A nanobody against an NmrA-like domain

The target was a bacterial NmrA-like domain-containing protein, of which the sequence below may be a single domain. Its binding site combined an exposed strand, neighboring helices and loops bearing aromatic side chains.

Target sequence: MPYTIVRSTQFFEFLGGIADSSAIGNVIRISPGLFQPIASDDVAAFVADAALAAPKNGIVEIAGPERGPFNEIVARYLKAAGDPREVVRDPDARYFGGKVDDRSLVPLGDARLGRIGFDEWFRRSREGA

Starting nanobody: QVQLQESGGGLVQAGGSLRLSCVASGRPHRNKQQVWFRQAPGKERKFVAAIYMAGMHAAESVKGRFTISRDNAKNTVHLQMNSLKPEDTAVYYCHSYKRAAMIVYWGKGTQVTVSS

Co-folded model of the target and the binder:
């Protein structure tokens, strides 16, 4: 059976929840492993395109346009949102119960990149995308 | 291989409610994430709401009116749509994601039509 599977990185929209779930008091512990969040609207566009295209019989990888350390991206979000909680870099911090390294949360090969970066995503999230 | 079935759409008057469901065939996963998108005729498909391990998030245009929830009875996620408006008219799509890798499966959609 012909098919296409899209493999996406985590959504920008999850950053607030990620921070909350990683908090102990005012301290948020996040691994420095690489992270490459994607806007949900970019995922929607890629999936809509995949639904109209000829099946690939394989996986299409997609990711956001900006790759960086997970702890730093979470800290960037909190600062933009006016949240004073401290993000502590913790190489042993887990995500979905698993260890996070430089291969865990980013594409390992070629990936199609969304066009919405952090600043544009954040602006849209405040205006009601 | 994996297939999603959206259900619960239909015709409803403005101010009414509908409850959409998304069921995936295949092995259930406790950390499964689901996202709803919608696409009105001639428009881009847009994010509506998501449920993920750390909570839920809804688009500003539906915040306070739509709630996404997990049914503990079984690996089923619902989109509760209240106070519906004609601008909510669209095909609604469920995307199912596995774990942190976020392998995306998607369905064919369910039509929601809100009459004035």
């Amino acid at each position: 059976m012909p098919y296409t599977i899209v493999r996406s990185t985590q959504f920008f929209e999850f950053l607030g929840g990620i921070a909350d779930s990683s908090a102990i008091g005012n301290v948020i512990r996040i691994s420095p492993g690489l992270f490459q969040p994607i806007a949900s609207d970019d995922v929607a566009a890629f999936v809509a395109d995949a639904a109209l295209a000829a099946p690939k019989n394989g996986i299409v990888e997609i990711a956001g346009p900006e790759r960086g350390p997970f702890n730093e991206i979470v800290a960037r979000y909190l600062k933009a949102a006016g949240d004073p909680r401290e993000v502590v870099r913790d190489p042993d911090a887990r995500y979905f119960g698993g260890k996070v390294d430089d291969r865990s949360l980013v594409p390992l090969g070629d990936a199609r990149l969304g066009r919405i970066g952090f600043d544009e995503w954040f602006r849209r999230s405040r205006e009601g995308a | 291989q994996v297939q999603l079935q959206e259900s619960g759409g239909g015709l409803v008057q403005a101010g009414g409610s509908l409850r959409l469901s998304c069921v995936a065939s295949g092995r259930p996963h406790r950390n499964k994430q689901q996202v709803w998108f919608r696409q009105a005729p001639g428009k881009e498909r847009k994010f509506v709401a998501a449920i993920y391990m750390a909570g839920m998030h809804a688009a500003e245009s539906v915040k306070g009116r739509f709630t996404i929830s997990r049914d503990n009875a079984k690996n089923t996620v619902h989109l509760q749509m209240n106070s519906l408006k004609p601008e909510d008219t669209a095909v609604y799509y469920c995307h199912s994601y596995k774990r942190a890798a976020m392998i995306v499966y998607w369905g064919k959609g369910t039509q929601v039509t809100v009459s004035s």

All structures and effects on binding were computed, not measured. Numbering runs sequentially along each chain and follows no antibody scheme. Every swap was made in the nanobody, and each design was built from and compared with the best so far, called the reference.

1. Arg99Glu, Met102Arg and Val104Asn changed the CDR3 loop. Arg99 had grazed target Gln10 and Phe96, Met102 had lain along Ser8 to Phe11, and Val104 had paired with Val6. The swaps were predicted to be favorable and were kept. In a shifted pose, Glu99 hydrogen-bonded to target Gln10 and Tyr95, Arg102 formed a salt bridge with target Glu61, and Asn104 bonded to target Val6 and Ser8. These polar pairings probably helped, though no single swap could be credited.

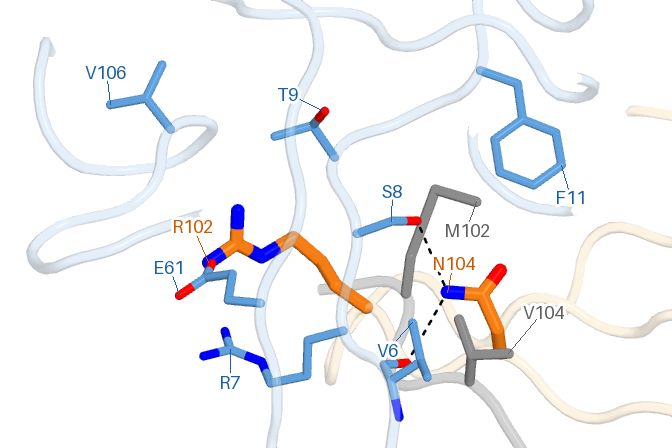
Met102Arg and Val104Asn near target Val6, Ser8 and Glu61, with old side chains gray, new ones orange and target residues blue. Each close-up shows one of several predicted models, with close polar atoms joined by dashes; only those that persist from model to model count as bonds in the text.

2. Asn31Arg, Tyr52Ala and Tyr97Thr altered all three CDR loops. Asn31 had touched target Phe96; Tyr52 had nestled among target Phe14, Gly17, Ile18, Tyr95 and Phe96; and Tyr97 had bonded to the target's Ser8 backbone. The predicted effect on binding was a large reduction, and the reference stood. The nanobody could not be placed reliably, plausibly because two interface rings were gone.

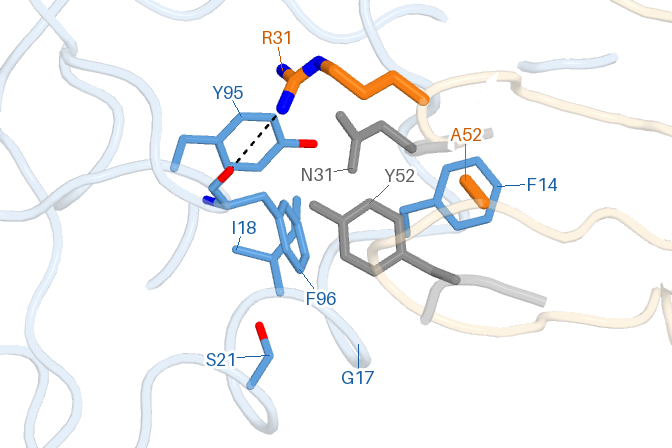
Tyr52Ala and Asn31Arg beside target Phe14, Ile18, Tyr95 and Phe96.

3. Arg102Lys replaced the arginine that lay against target Ser8 and paired with Glu61. Predicted binding moved upward, and this design became the reference. Lys102 kept the backbone bond to target Ser8 and stayed near the like-charged Arg7, but traded the salt bridge for a hydrogen bond to the backbone of target Ser104. The bridge therefore seemed dispensable.

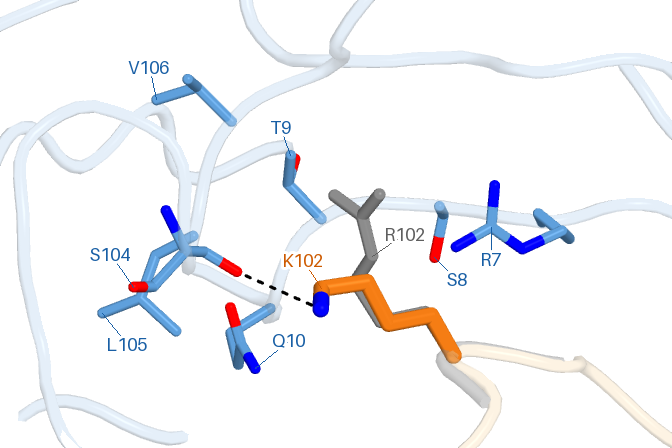
Arg102Lys among target Arg7, Ser8 and Ser104.

4. Gly55Tyr put a ring at a CDR2 position that had made no lasting contact with the target. The swap was computed to be unfavorable and was set aside. Tyr55 rested on target Gly16 and Gly17, but nanobody Tyr52 lost its bond to target Tyr95, and nanobody Met53 left target Phe96. Disturbing these neighbors may have cost more than the new packing returned.

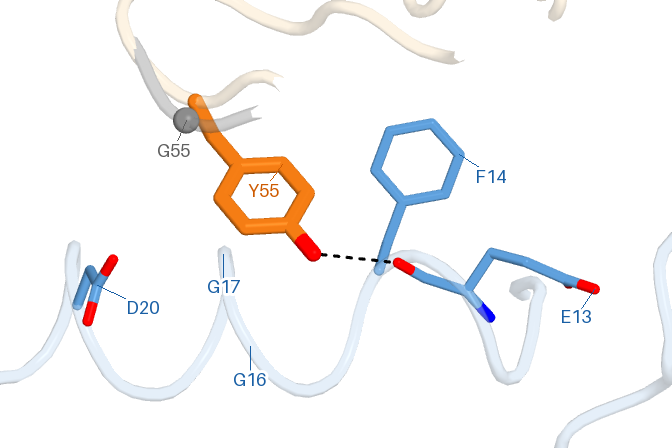
Gly55Tyr beside target Gly16, Gly17 and Asp20.

5. Tyr52Asn and Tyr97Phe replaced the tyrosines that bonded to target Tyr95 and the Ser8 backbone, respectively. Judged against the reference, the modelled effect was a reduction in binding, and neither was kept. Asn52 reached only target Phe96, while Phe97 still met target Gln10 and Phe14 but lacked the hydroxyl to bond with Ser8. Either loss could have been responsible.

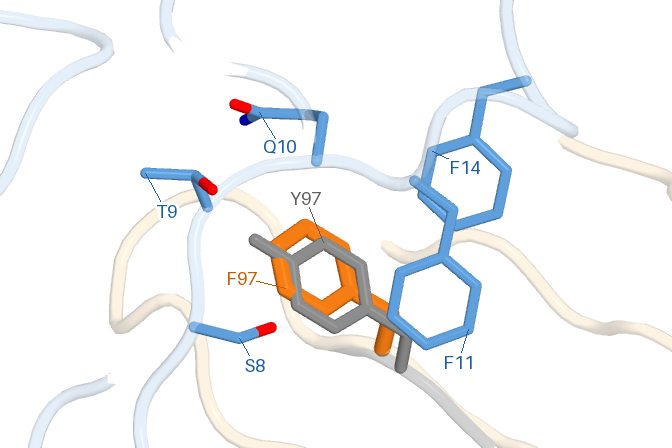
Tyr97Phe near target Ser8, Gln10 and Phe14.

6. Gln33Ser, Gly55Tyr and Lys102Arg came together. Gln33 had touched target Phe14, Gly55 had no regular partner, and Lys102 had bonded to the target backbone at Ser8 and Ser104. The direction of predicted binding was upward, and all three were carried forward. Ser33 stayed on target Phe14, Tyr55 covered target Gly16 and Gly17, and Arg102 regained target Glu61. Tyr55 and Arg102 had each fared worse in single comparisons, so the smaller residue at 33 or the combination may have helped; the contacts did not settle this.

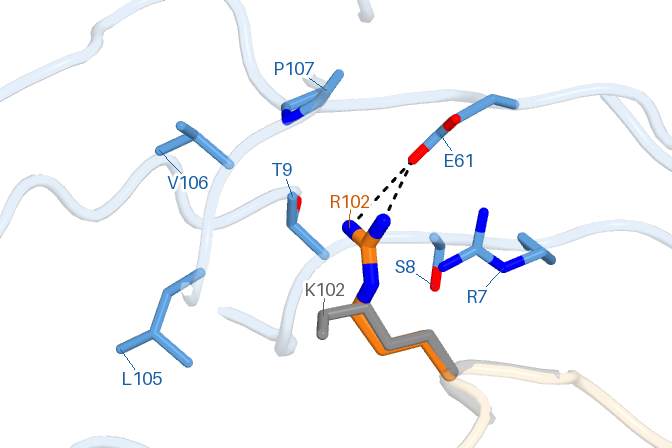
Lys102Arg with target Arg7, Ser8 and Glu61.

7. Tyr97Met, Arg102Met and Ile103Val changed residues that had engaged target Ser8, Glu61 and Ile5, respectively. They were predicted to be strongly unfavorable and were dropped. Val103 still touched target Ile5, but Met97 met only target Phe11 and Met102 merely brushed the strand. Nanobody Glu99 also lost its hydrogen bonds, suggesting that the polar contacts of CDR3 supported one another.

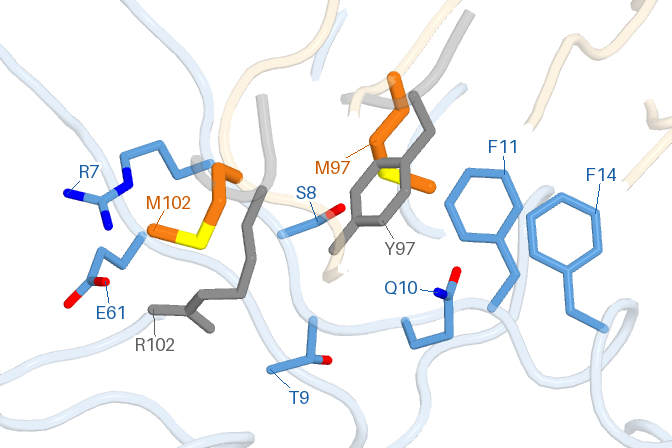
Arg102Met and Tyr97Met near target Ser8, Phe11 and Glu61.

8. Tyr55Asn, Tyr97Ser and Arg102Val shortened three side chains. Tyr55 had covered target Gly16 and Gly17, Tyr97 had contacted target Ser8, Gln10 and Phe14, and Arg102 had paired with target Glu61. The computed effect on binding was a large reduction, leaving the reference unchanged. No dependable arrangement of the complex emerged, so the loss could not be traced to any one swap.

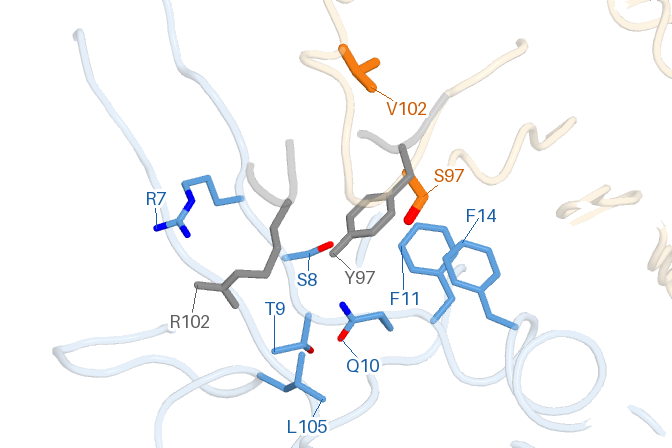
Arg102Val and Tyr97Ser, overlaid on the reference pose, near target Arg7, Ser8 and Phe14.

9. Tyr97Met, Arg102Lys and Ile103Thr again replaced the partners of target Ser8, Glu61 and Ile5. Predicted binding moved sharply downward, and the design was discarded. Its position on the target was uncertain. Since lysine at 102 had been favorable earlier, the missing tyrosine or the more polar residue at 103 was the likelier cause.

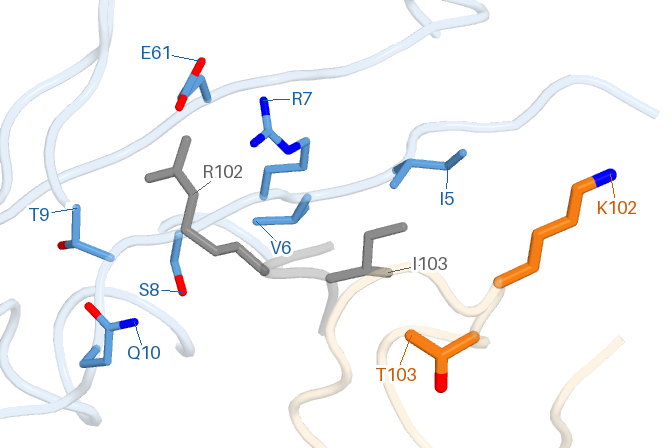
Arg102Lys and Ile103Thr, overlaid on the reference pose, near target Ile5, Arg7 and Glu61.

10. Glu99Phe replaced the carboxylate that hydrogen-bonded to target Gln10 and Tyr95. The swap was modelled as strongly unfavorable and was not retained. Phe99 lay against target Gln10, Phe14 and Phe96 but could make neither bond. Even in these aromatic surroundings, nonpolar contact apparently could not substitute for a hydrogen-bond acceptor.

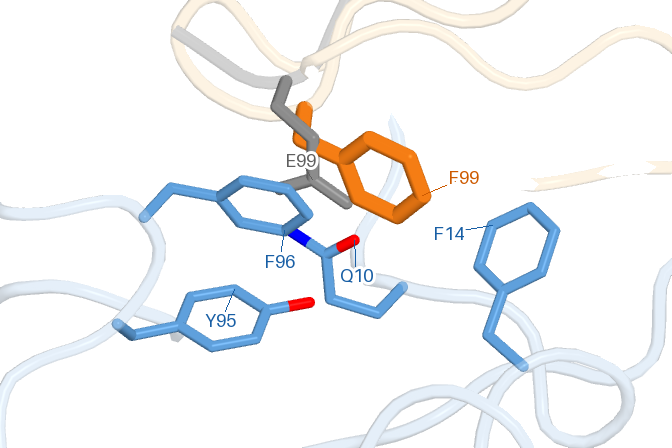
Glu99Phe among target Gln10, Phe14, Tyr95 and Phe96.

11. Glu99Asp removed one methylene from the same side chain, which touched target Gln10, Tyr95 and Phe96. The predicted effect on binding was a reduction, so glutamate stayed. Asp99 kept the same partners and hydrogen bonds, leaving the result unexplained by contacts alone. The shorter arm perhaps reached them with poorer geometry.

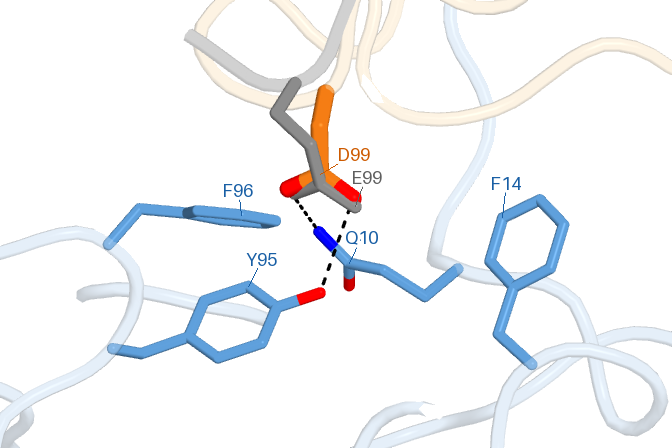
Glu99Asp beside target Gln10, Tyr95 and Phe96.

12. Ser33Val and His95Leu changed nanobody residues resting on target Phe14 and Phe11, respectively. Computed binding moved upward, and this design became the reference. Both new residues kept those partners, and nanobody Tyr97 gained contact with target Phe11, while framework Arg45 and Phe47 reached target Ala48 and Ser40. Aliphatic side chains probably suited the phenyl rings better than polar ones, although neither swap was tried alone.

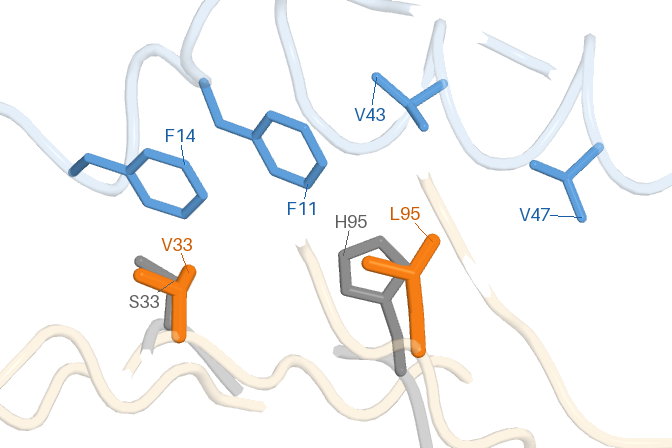
His95Leu and Ser33Val near target Phe11, Phe14, Val43 and Val47.

13. Glu99Arg restored the starting residue in place of the glutamate bonded to target Gln10 and Tyr95. The swap was predicted to be strongly unfavorable and was rejected. No trustworthy binding geometry was found. Arginine is longer, positive and a hydrogen-bond donor, so it presumably could not fill the carboxylate's role.

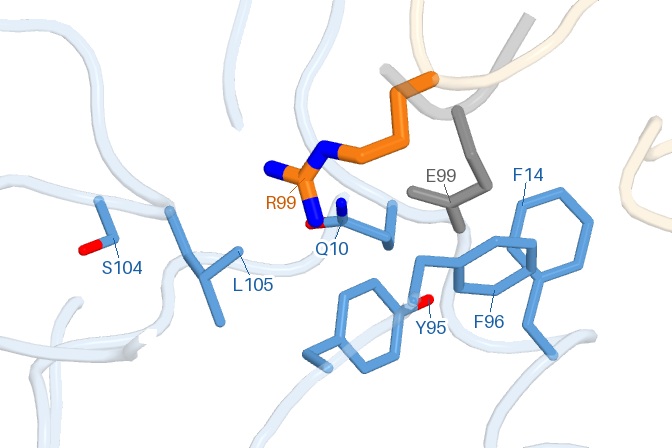
Glu99Arg, overlaid on the reference pose, near target Gln10, Tyr95 and Phe96.

14. Tyr97Phe removed only the hydroxyl that bonded to the target's Ser8 backbone, from a ring touching Gln10, Phe11 and Phe14. The modelled effect on binding was a large reduction, and tyrosine remained. The complex no longer had a well-defined arrangement, which suggested that the hydroxyl helped to locate CDR3. Design 5 had held a pose despite this swap, so its cost seemed to depend on the surrounding sequence.

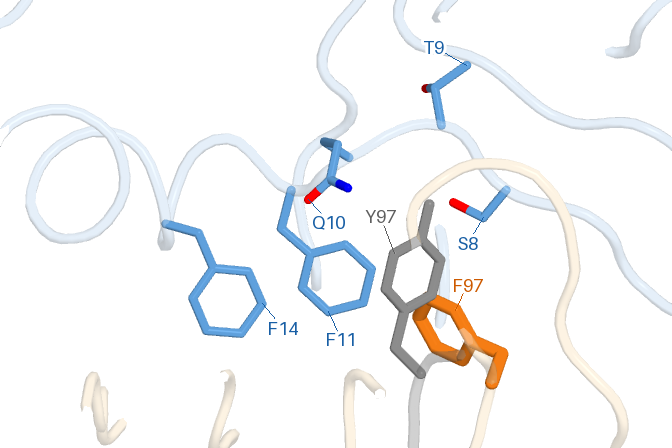
Tyr97Phe beside target Ser8, Gln10, Phe11 and Phe14.

15. Tyr52Leu, Met53Leu and His57Ser changed CDR2. Tyr52 had spanned target Phe14, Gly17, Ile18 and Phe96 while bonding to Tyr95; Met53 had touched target Phe96, and His57 target Glu13. The direction of predicted binding was steeply downward, and the reference stood. Leu53 kept its contact and Ser57 added a bond to the target's Glu13 backbone, but Leu52 retained only target Phe14 and Phe96. CDR3 lost contacts too, so the disturbance may have spread across the interface.

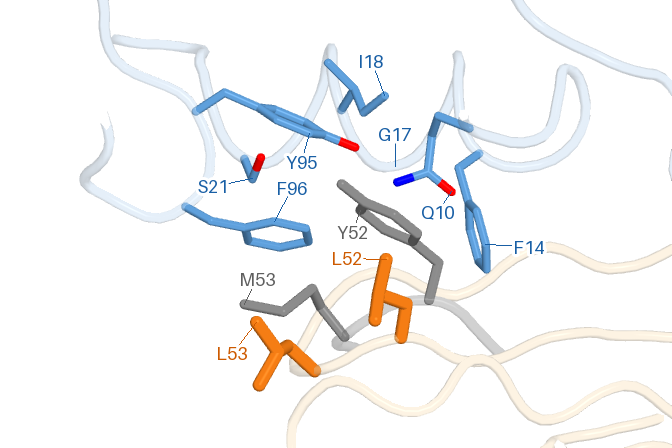
Tyr52Leu and Met53Leu near target Phe14, Ile18, Tyr95 and Phe96.

16. Tyr52Leu was paired with Ala101Thr. Tyr52 had linked the target's Phe14 helix to its Tyr95 loop, and Ala101 had bonded through its backbone to target Arg7. The pair was computed to be unfavorable and was not kept. Thr101 preserved the backbone bond, whereas Leu52 touched only target Phe96, making the lost tyrosine the more probable cause.

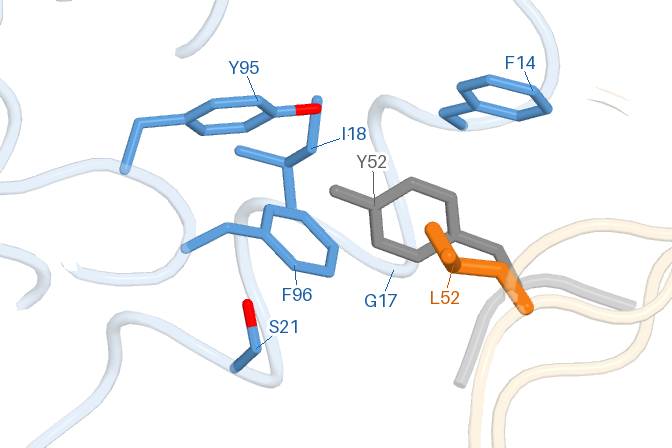
Tyr52Leu among target Phe14, Gly17, Ile18, Tyr95 and Phe96.

Design 12 was the best overall. It carried Gln33Val, Gly55Tyr, His95Leu, Arg99Glu, Met102Arg and Val104Asn, and it was predicted to bind far better than the starting nanobody, with a confidently modelled interface.

Final nanobody: QVQLQESGGGLVQAGGSLRLSCVASGRPHRNKVQVWFRQAPGKERKFVAAIYMAYMHAAESVKGRFTISRDNAKNTVHLQMNSLKPEDTAVYYCLSYKEAARINYWGKGTQVTVSS

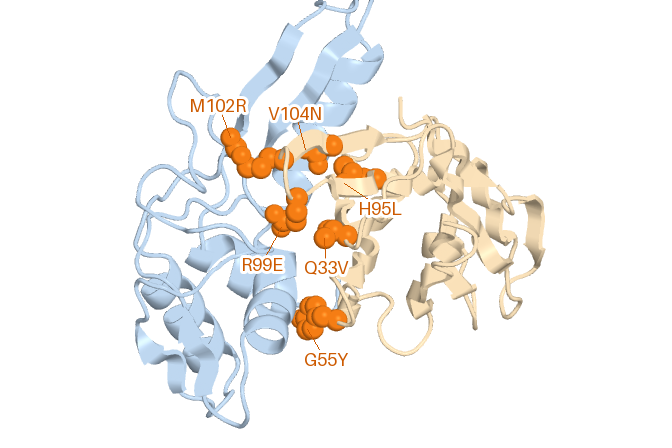
The whole final complex, with the target pale blue, the nanobody pale orange and side chains that differ from the start as orange spheres.

The predictions favored a binder that combined well-placed hydrogen bonds with close packing over the target's aromatic residues. The clearest preferences were for Tyr97, whose hydroxyl reached the target's Ser8 backbone, and Glu99, whose carboxylate engaged target Gln10 and Tyr95. Nanobody Tyr52 also appeared important, although it was only ever replaced alongside other swaps.

Along the target's strand, the predictions favored backbone pairing with Val6 and Ser8, with lysine or arginine at nanobody position 102 and, as part of a group of swaps, asparagine at 104. Aliphatic residues at 33 and 95 together suited target Phe14 and Phe11, while tyrosine at 55 was accepted only in combination. The changes to avoid were removing the ring or hydroxyl at 97, shrinking the side chain at 52, and giving 99 a shorter, aromatic or positively charged side chain.